Interviewer: The target is a cytosolic fatty-acid binding proteins domain-containing protein from Hymenolepididae, possibly one domain of it: MEPFIGCWKYQTHENFDKFLNCVGVPYLISKIAVRMPASLSFARTENPDEYRTELSTITKTTGGIFKVGEGFQESTMRGGFMDSKIWLEDGVMKQEQNTDKGLIRTTRKIEGDTMFVTYNVGNIDSSQTYVKTS

The starting nanobody, numbered sequentially along its chain, is: QVQLQESGGGLVQAGGSLRLSCAASGSIASKSPMGWYRQAPGKEREFVATIFSDGIAFYADSVKGRFTISRDNAKNTVYLQMNSLKPEDTAVYYCAVLEWDYNTGKLYADYWGQGTQVTVSS

A model of the two together, with the target as the first chain:
Amino acid sequence: MEPFIGCWKYQTHENFDKFLNCVGVPYLISKIAVRMPASLSFARTENPDEYRTELSTITKTTGGIFKVGEGFQESTMRGGFMDSKIWLEDGVMKQEQNTDKGLIRTTRKIEGDTMFVTYNVGNIDSSQTYVKTS
Amino acid sequence: QVQLQESGGGLVQAGGSLRLSCAASGSIASKSPMGWYRQAPGKEREFVATIFSDGIAFYADSVKGRFTISRDNAKNTVYLQMNSLKPEDTAVYYCAVLEWDYNTGKLYADYWGQGTQVTVSS
Repeated sequence: MEPFIGCWKYQTHENFDKFLNCVGVPYLISKIAVRMPASLSFARTENPDEYRTELSTITKTTGGIFKVGEGFQESTMRGGFMDSKIWLEDGVMKQEQNTDKGLIRTTRKIEGDTMFVTYNVGNIDSSQTYVKTS
Repeated sequence: QVQLQESGGGLVQAGGSLRLSCAASGSIASKSPMGWYRQAPGKEREFVATIFSDGIAFYADSVKGRFTISRDNAKNTVYLQMNSLKPEDTAVYYCAVLEWDYNTGKLYADYWGQGTQVTVSS
């Protein structure tokens, strides 16, 4: 978890608008969404082996508290929760989120101060990059 | 918190023009995509246009080519220039701070102005 600890600001994407279209987001909204600011953080809690993840927009924050490899409830923007799991494979962070649009699979890989993120649902892949801010 | 105040509405003939203004307060507004929604009597609010802090803008198909959104970041003010107005543009126009709900895939807003009436007569 150590390389992922800190705050990461969304920078760029590849095909994330098309990924959104495939999960039912209209074209115009997908073009707006990929320009929205976002920050992702991972932090340790006071408890050993326990971490906090947060995804923040300008006005909202979602996320949860997890232990690596254990399922947890991840909050959603409008007050609900989804089943989520975060684990490590050879230094790559993996996440699975159970949504009403299907299982979303995410990978996160660190290279210097850049986090490379991939998303998958069904046969559709996308990517984003984040830059460490703290 | 964000406070939003619209102005510039009124009565205009079809084919005419109006310019709406939205004065915003608070640091959230200066960093946020801001935009316009409208609501005709008996209808749901609908998206009209948005502009990001860097000046990139998006429009609903129904107003594209006729309306222009602009932003003065120093004054924390957003403008909507409405040209070639049609009777179907008649509505209360609301300024909003736009948010993207990445869980539902929908645009929404928690911060709205009080609205300004635009009436376009035939």

Designer: The structures here are computed, so every effect on binding is a prediction rather than a measurement.

Interviewer: Does the first step, S32A/W100F, leave the binder's affinity intact?

Designer: Predicted affinity actually increases, and this becomes the current lead. In CDR1, A32 settles against target I58, which serine only grazed. In CDR3, F100 keeps tryptophan's hydrophobic partners, target L20, V25, I29, A33 and M36, so a smaller ring seems sufficient. Either edit could account for the gain.

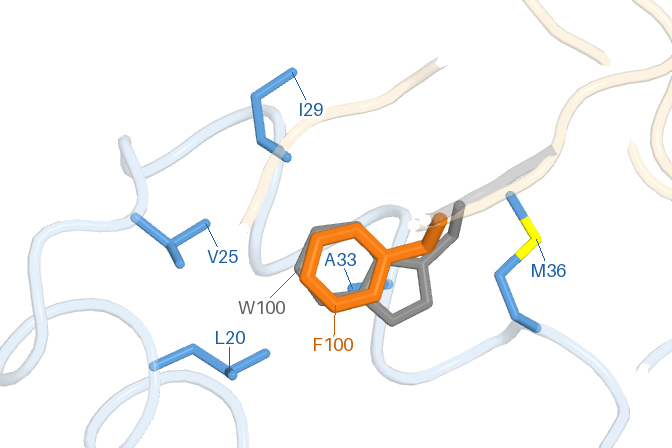
W100F beside target L20, V25, I29, A33 and M36, with the old side chain gray, the new one orange and target residues blue. Here and below, any dashes link polar atoms that lie close in one sampled model; some don't hold up in repeat predictions, and the text doesn't count them.

Interviewer: Does P33Y/Y102F weaken or strengthen binding?

Designer: It weakens predicted binding, so the lead stays. Binder Y33 keeps target M36 and adds P37 and I58. But CDR3 position 102, without its hydroxyl, loses a hydrogen bond to target T62 and leaves L55 and M77 for L20. That may outweigh the extra CDR1 contact.

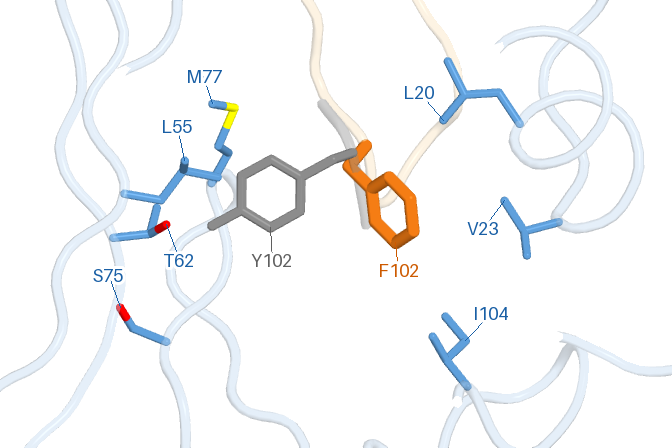
Y102F with target L20, L55, T62 and M77.

Interviewer: Say we put L107V into the binder. Gain, loss, or no real change?

Designer: A large predicted loss. This CDR3 residue still meets target I29 and I32, while binder Y102 loses its hydrogen bond to target T62. The shorter, beta-branched valine may shift the loop, though the contacts hardly explain so large a drop.

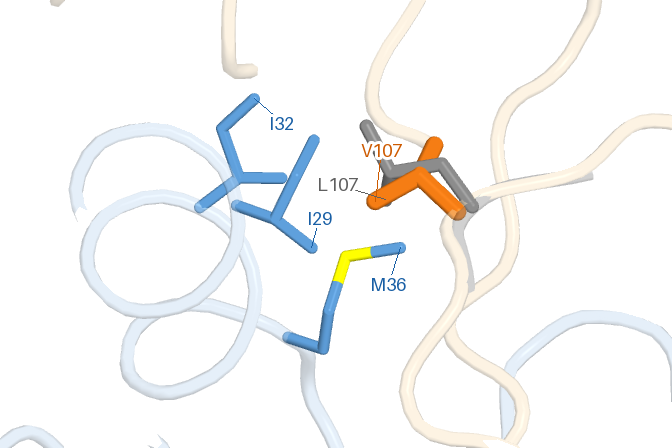
L107V with target I29, I32 and M36.

Interviewer: What verdict would you give D110K?

Designer: Very unfavourable; modelled binding falls sharply. D110 in CDR3 forms a salt bridge with target K60, and lysine would put like charges together. Repulsion is plausible, but the new pose is too uncertain to interpret.

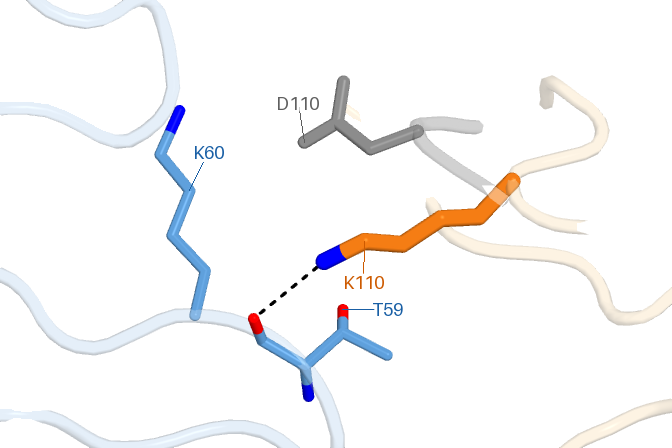
D110K with target T59 and K60.

Interviewer: If F52Y/Y102S were adopted, would it be worth keeping?

Designer: No, predicted binding declines. Y52 in CDR2 gains a hydrogen bond to the backbone of target I32 but gives up M36. Binder S102 finds no lasting partner, whereas tyrosine reached target L55, T62 and M77. Losing that reach is a likely cost, though the edits aren't separated.

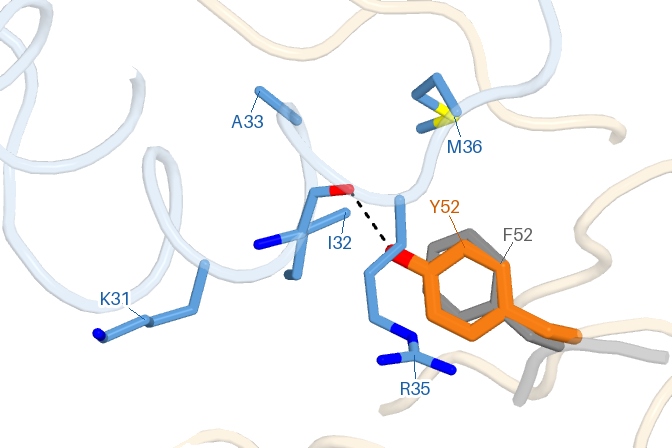
F52Y with target I32, R35 and M36.

Interviewer: Up, down, or flat: binding after P33T/G105F?

Designer: Up, in the prediction, and both edits join the current lead. Binder T33 touches target M36 as proline did. In CDR3, G105 only brushed target V25 and I29, while F105 lies against L20, V23, V25, T99, K101 and I104. Filling that largely nonpolar space probably helps, although T33 may contribute. The gain comes despite binder Y102 losing its bond to target T62.

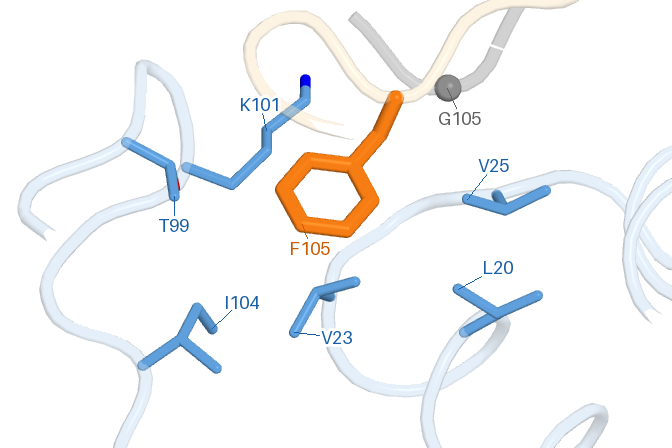
G105F with target L20, V23, V25, T99, K101 and I104.

Interviewer: Does I56L/F105W leave affinity intact?

Designer: No, computed affinity drops. Position 56 in CDR2 rests on target R35 either way. Binder W105 reaches target F16 and F19 but leaves V25 and T99, and binder D101 loses its hydrogen bond to the backbone of target M77. The larger ring may reseat the loop.

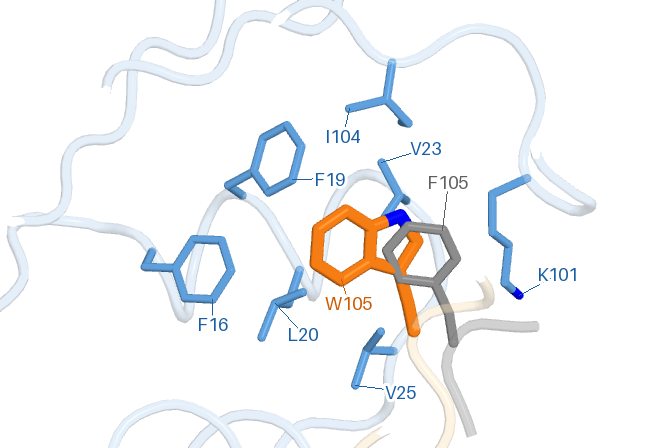
F105W with target F16, F19, L20, V23 and V25.

Interviewer: Does F52W/N103V weaken or strengthen binding?

Designer: Neither; predicted binding is about steady, and the lead is unchanged. Binder W52 trades contact with target M36 for a hydrogen bond to the I32 backbone. In CDR3, V103 gives up asparagine's hydrogen bonds to target D100, keeps T76 and adds E74 and M82. Gains and losses may cancel.

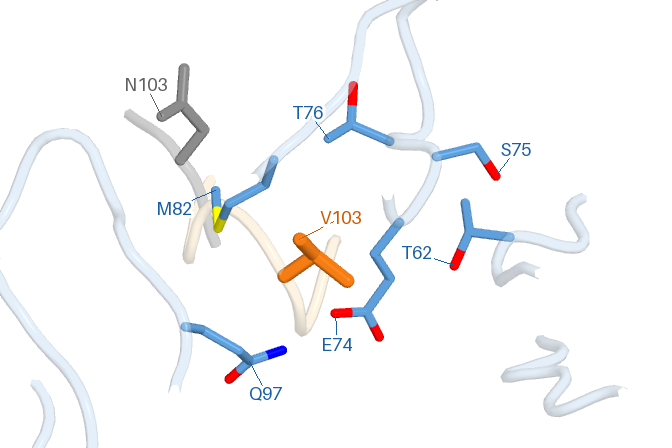
N103V with target E74, T76 and M82, the old binder laid onto the new pose.

Interviewer: Suppose we introduce F58L/F105V. Gain, loss, or no real change?

Designer: A heavy loss is predicted. L58 in CDR2 retains target L28, K31 and I32 but no longer reaches R35. Binder V105 holds only target V25 and K101. Both edits replace a ring with something smaller, which probably leaves these surfaces poorly covered.

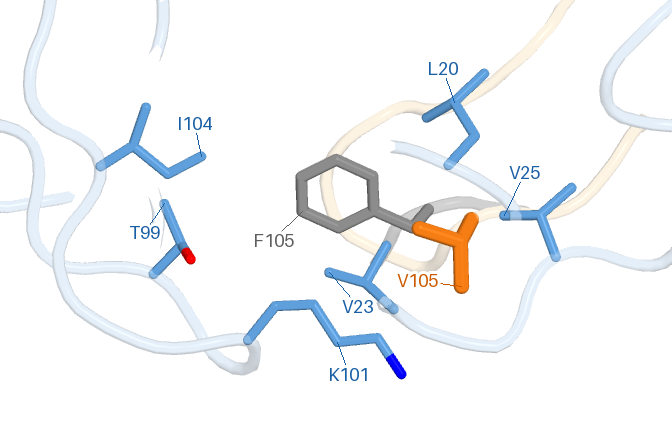
F105V with target L20, V23, V25, K101 and I104.

Interviewer: What is your verdict on I56W/N103R?

Designer: Unfavourable; expected binding goes down. Binder W56 finds no partner beyond target R35. Binder R103 makes a salt bridge with target E74 and a hydrogen bond to T62, but loses the bonds to the target's D100 backbone. The new polar contacts may not repay the cost of stripping water from a charge.

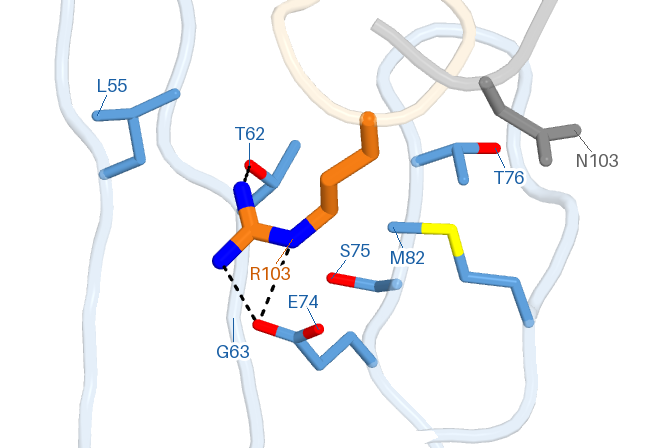
N103R with target T62, E74, T76 and M82.

Interviewer: Would E99D/F105L be worth keeping?

Designer: No, modelled binding declines. D99 in CDR3 preserves glutamate's hydrogen bonds to target T57 and T59 despite being shorter. Binder L105 loses target L20, T99 and I104. I suspect the missing ring, but this step doesn't isolate it.

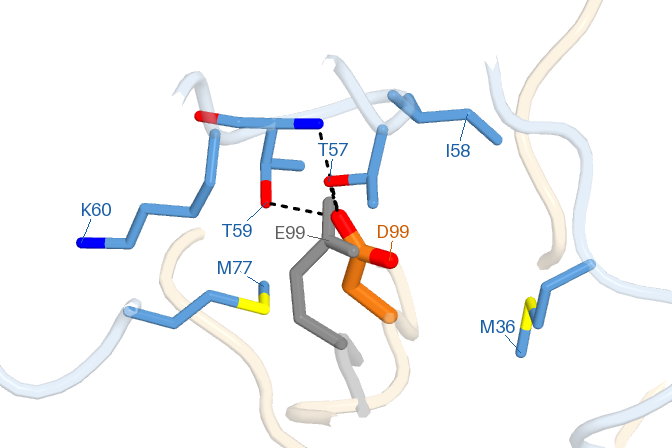
E99D with target T57, T59 and K60.

Interviewer: After T50Y, is binding up, down, or flat?

Designer: Far down, as computed. This CDR2 position still touches target I32, but binder F47 loses that same residue, and binder F58 and F105 lose target R35 and V23 respectively. Tyrosine may crowd a snug region, and new polar contacts elsewhere don't appear to compensate.

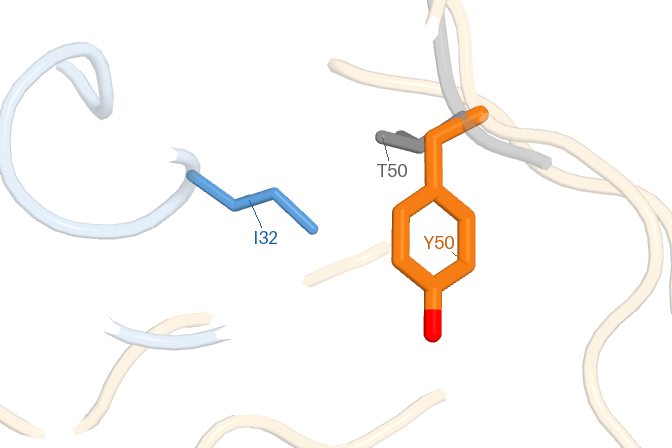
T50Y with target I32.

Interviewer: Does affinity stay intact with F58W/F100Y?

Designer: No, predicted affinity drops steeply. Binder W58 loses target R35. Binder Y100 leaves target L20, V25 and I29, touching just A33 and M36. A hydroxyl may suit that greasy patch poorly, since the bulkier tryptophan did reach those residues, but W58 could share the blame.

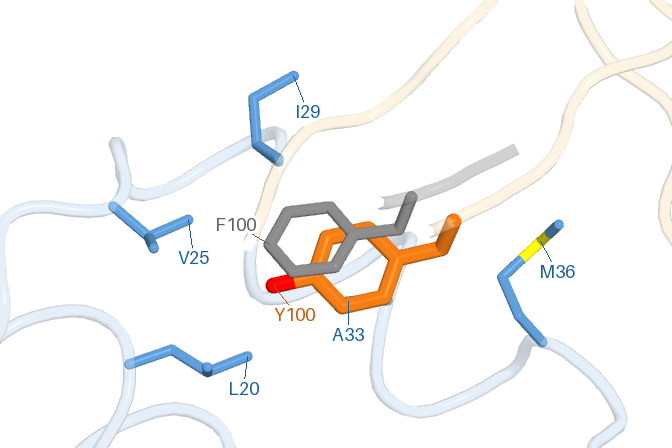
F100Y with target L20, V25, I29, A33 and M36.

Interviewer: Does F105W on its own weaken or strengthen binding?

Designer: It weakens binding in the model. Tryptophan adds target F19 but again loses V25 and T99, and binder D101 comes away from target M77. With this edit isolated, phenylalanine looks the better fit, perhaps because it fills the space without displacing its neighbours.

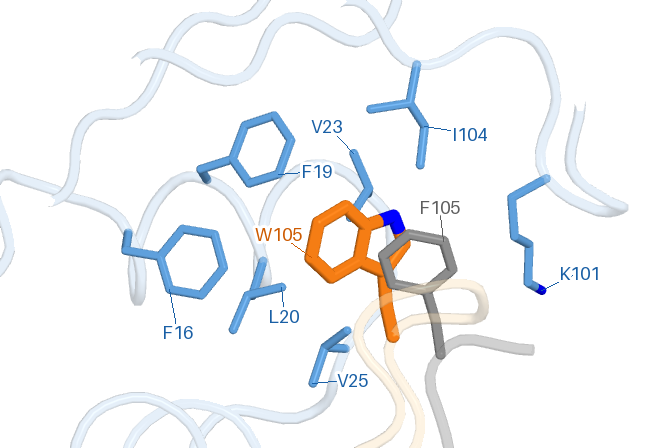
F105W with target F19, L20, V23, V25 and I104.

Interviewer: Say we engineer in F58E/Y111R. Gain, loss, or no real change?

Designer: No real change is predicted, so neither is carried forward. Binder E58 loses target L28 and R35 but keeps I32 and forms a salt bridge with K31. R111 in CDR3 gives up tyrosine's contact with target T59. The charge pairing may offset the lost packing.

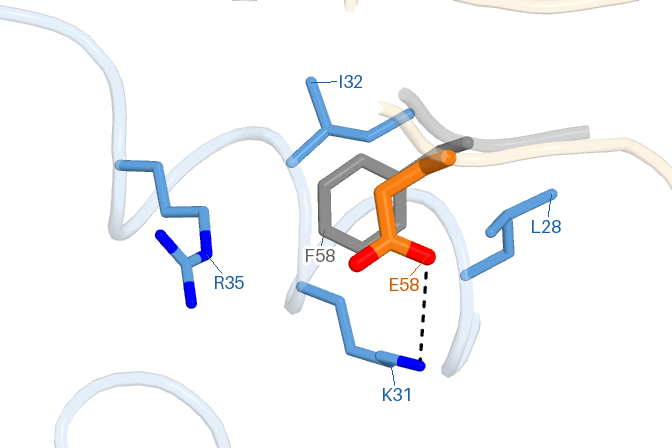
F58E with target L28, K31, I32 and R35.

Interviewer: How would you judge N103E?

Designer: Unfavourable; computed binding goes down. Glutamate touches target T76 and M82 but loses the hydrogen bonds to D100, and binder D101 lets go of target M77. A negative charge may be unwelcome near the target's acidic E74 and D100.

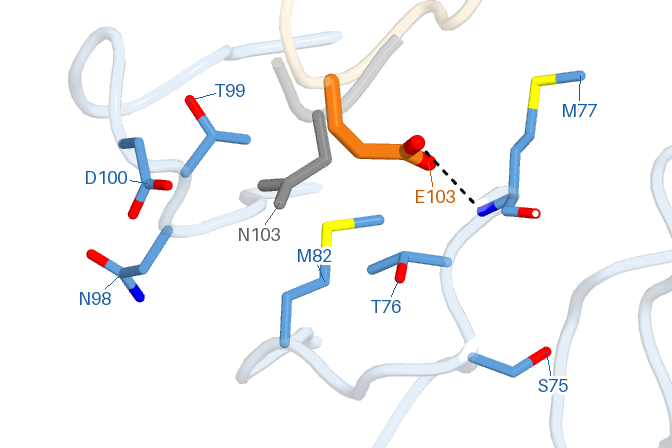
N103E with target T76, M77, M82 and D100.

Interviewer: If N103L were adopted, would it be worth keeping?

Designer: Yes, predicted binding improves, and it enters the current lead. Leucine also gives up the bonds to target D100, but lies against E74, T76 and Q97. Polar residues have carbon-rich stretches too, and leucine may cover them without burying a charge. Valine, paired with F52W, brought no gain, so length or shape may also matter.

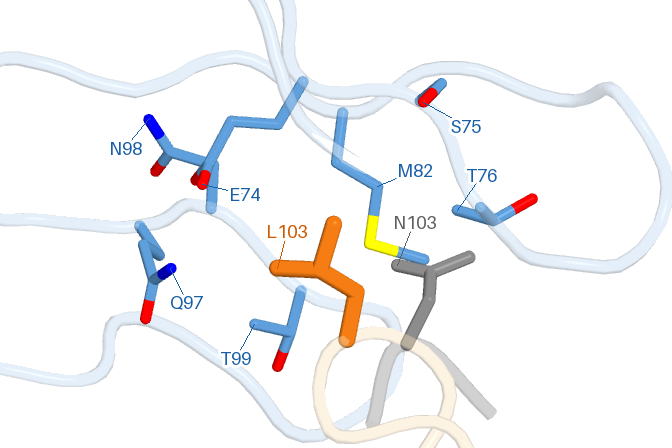
N103L with target E74, T76 and Q97.

Interviewer: Up, down, or flat: binding after L103E/F105Y?

Designer: Sharply down, by prediction. Binder E103 keeps only target T76, losing E74 and Q97. Binder Y105 gains target V25 but loses T99 and I104. Both add polarity where nonpolar side chains seem preferred, though their shares of the loss are unknown.

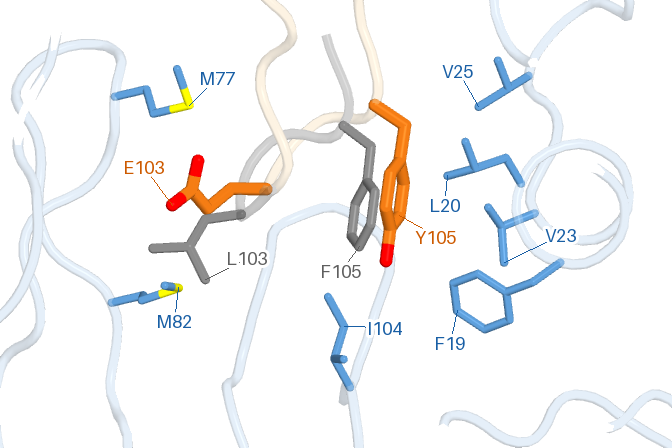
L103E/F105Y with target F19, L20, V23, V25, M82 and I104.

Interviewer: Which design comes out best overall?

Designer: The one carrying S32A/P33T/W100F/N103L/G105F. It is predicted to bind far better than the start, and its interface is modelled with confidence. Its sequence is: QVQLQESGGGLVQAGGSLRLSCAASGSIASKATMGWYRQAPGKEREFVATIFSDGIAFYADSVKGRFTISRDNAKNTVYLQMNSLKPEDTAVYYCAVLEFDYLTFKLYADYWGQGTQVTVSS

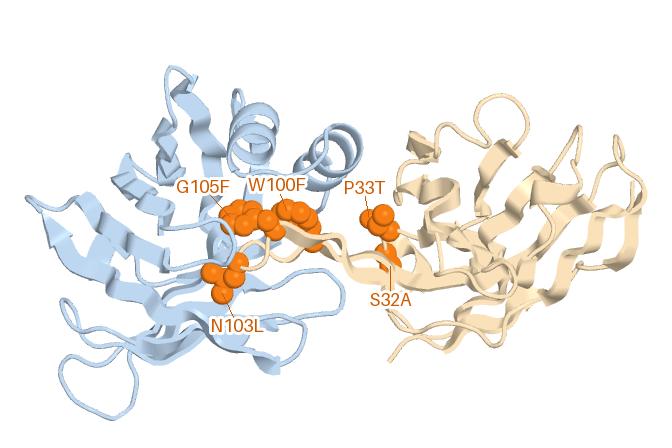
The whole final complex, with the target pale blue, the binder pale orange and side chains that differ from the start as orange spheres.

Interviewer: What does this target want from a binder?

Designer: The predictions favor a CDR3 with closely fitted hydrophobic side chains. Binder F100 sits on target L20 and A33, binder F105 among target F19, L20, V23 and I104, and binder L107 on target I29 and I32. Leucine is the best residue tried at binder 103. Tyrosine looks worth retaining at 102, where it ends up against target F16 and L55 and hydrogen-bonded to Q128, although it was only replaced in paired edits.

Around that core, they favor acidic binder residues with clear partners: D110 with target K60 and R78, D54 with target R35, and E99 with target T57 and T59. CDR2 covers the target helix around I32 with a small T50 and aromatic F52 and F58, though glutamate at 58 appears tolerable alongside Y111R.

They argue against reversing the charge at binder 110, putting a bulky ring at 50, shortening 107 or enlarging F105 to tryptophan. Glutamate at 103 is also disfavored. Less certainly, because other edits came with them, so are arginine at 103, a smaller side chain at 105 and a hydroxyl on the ring at 100 or 105.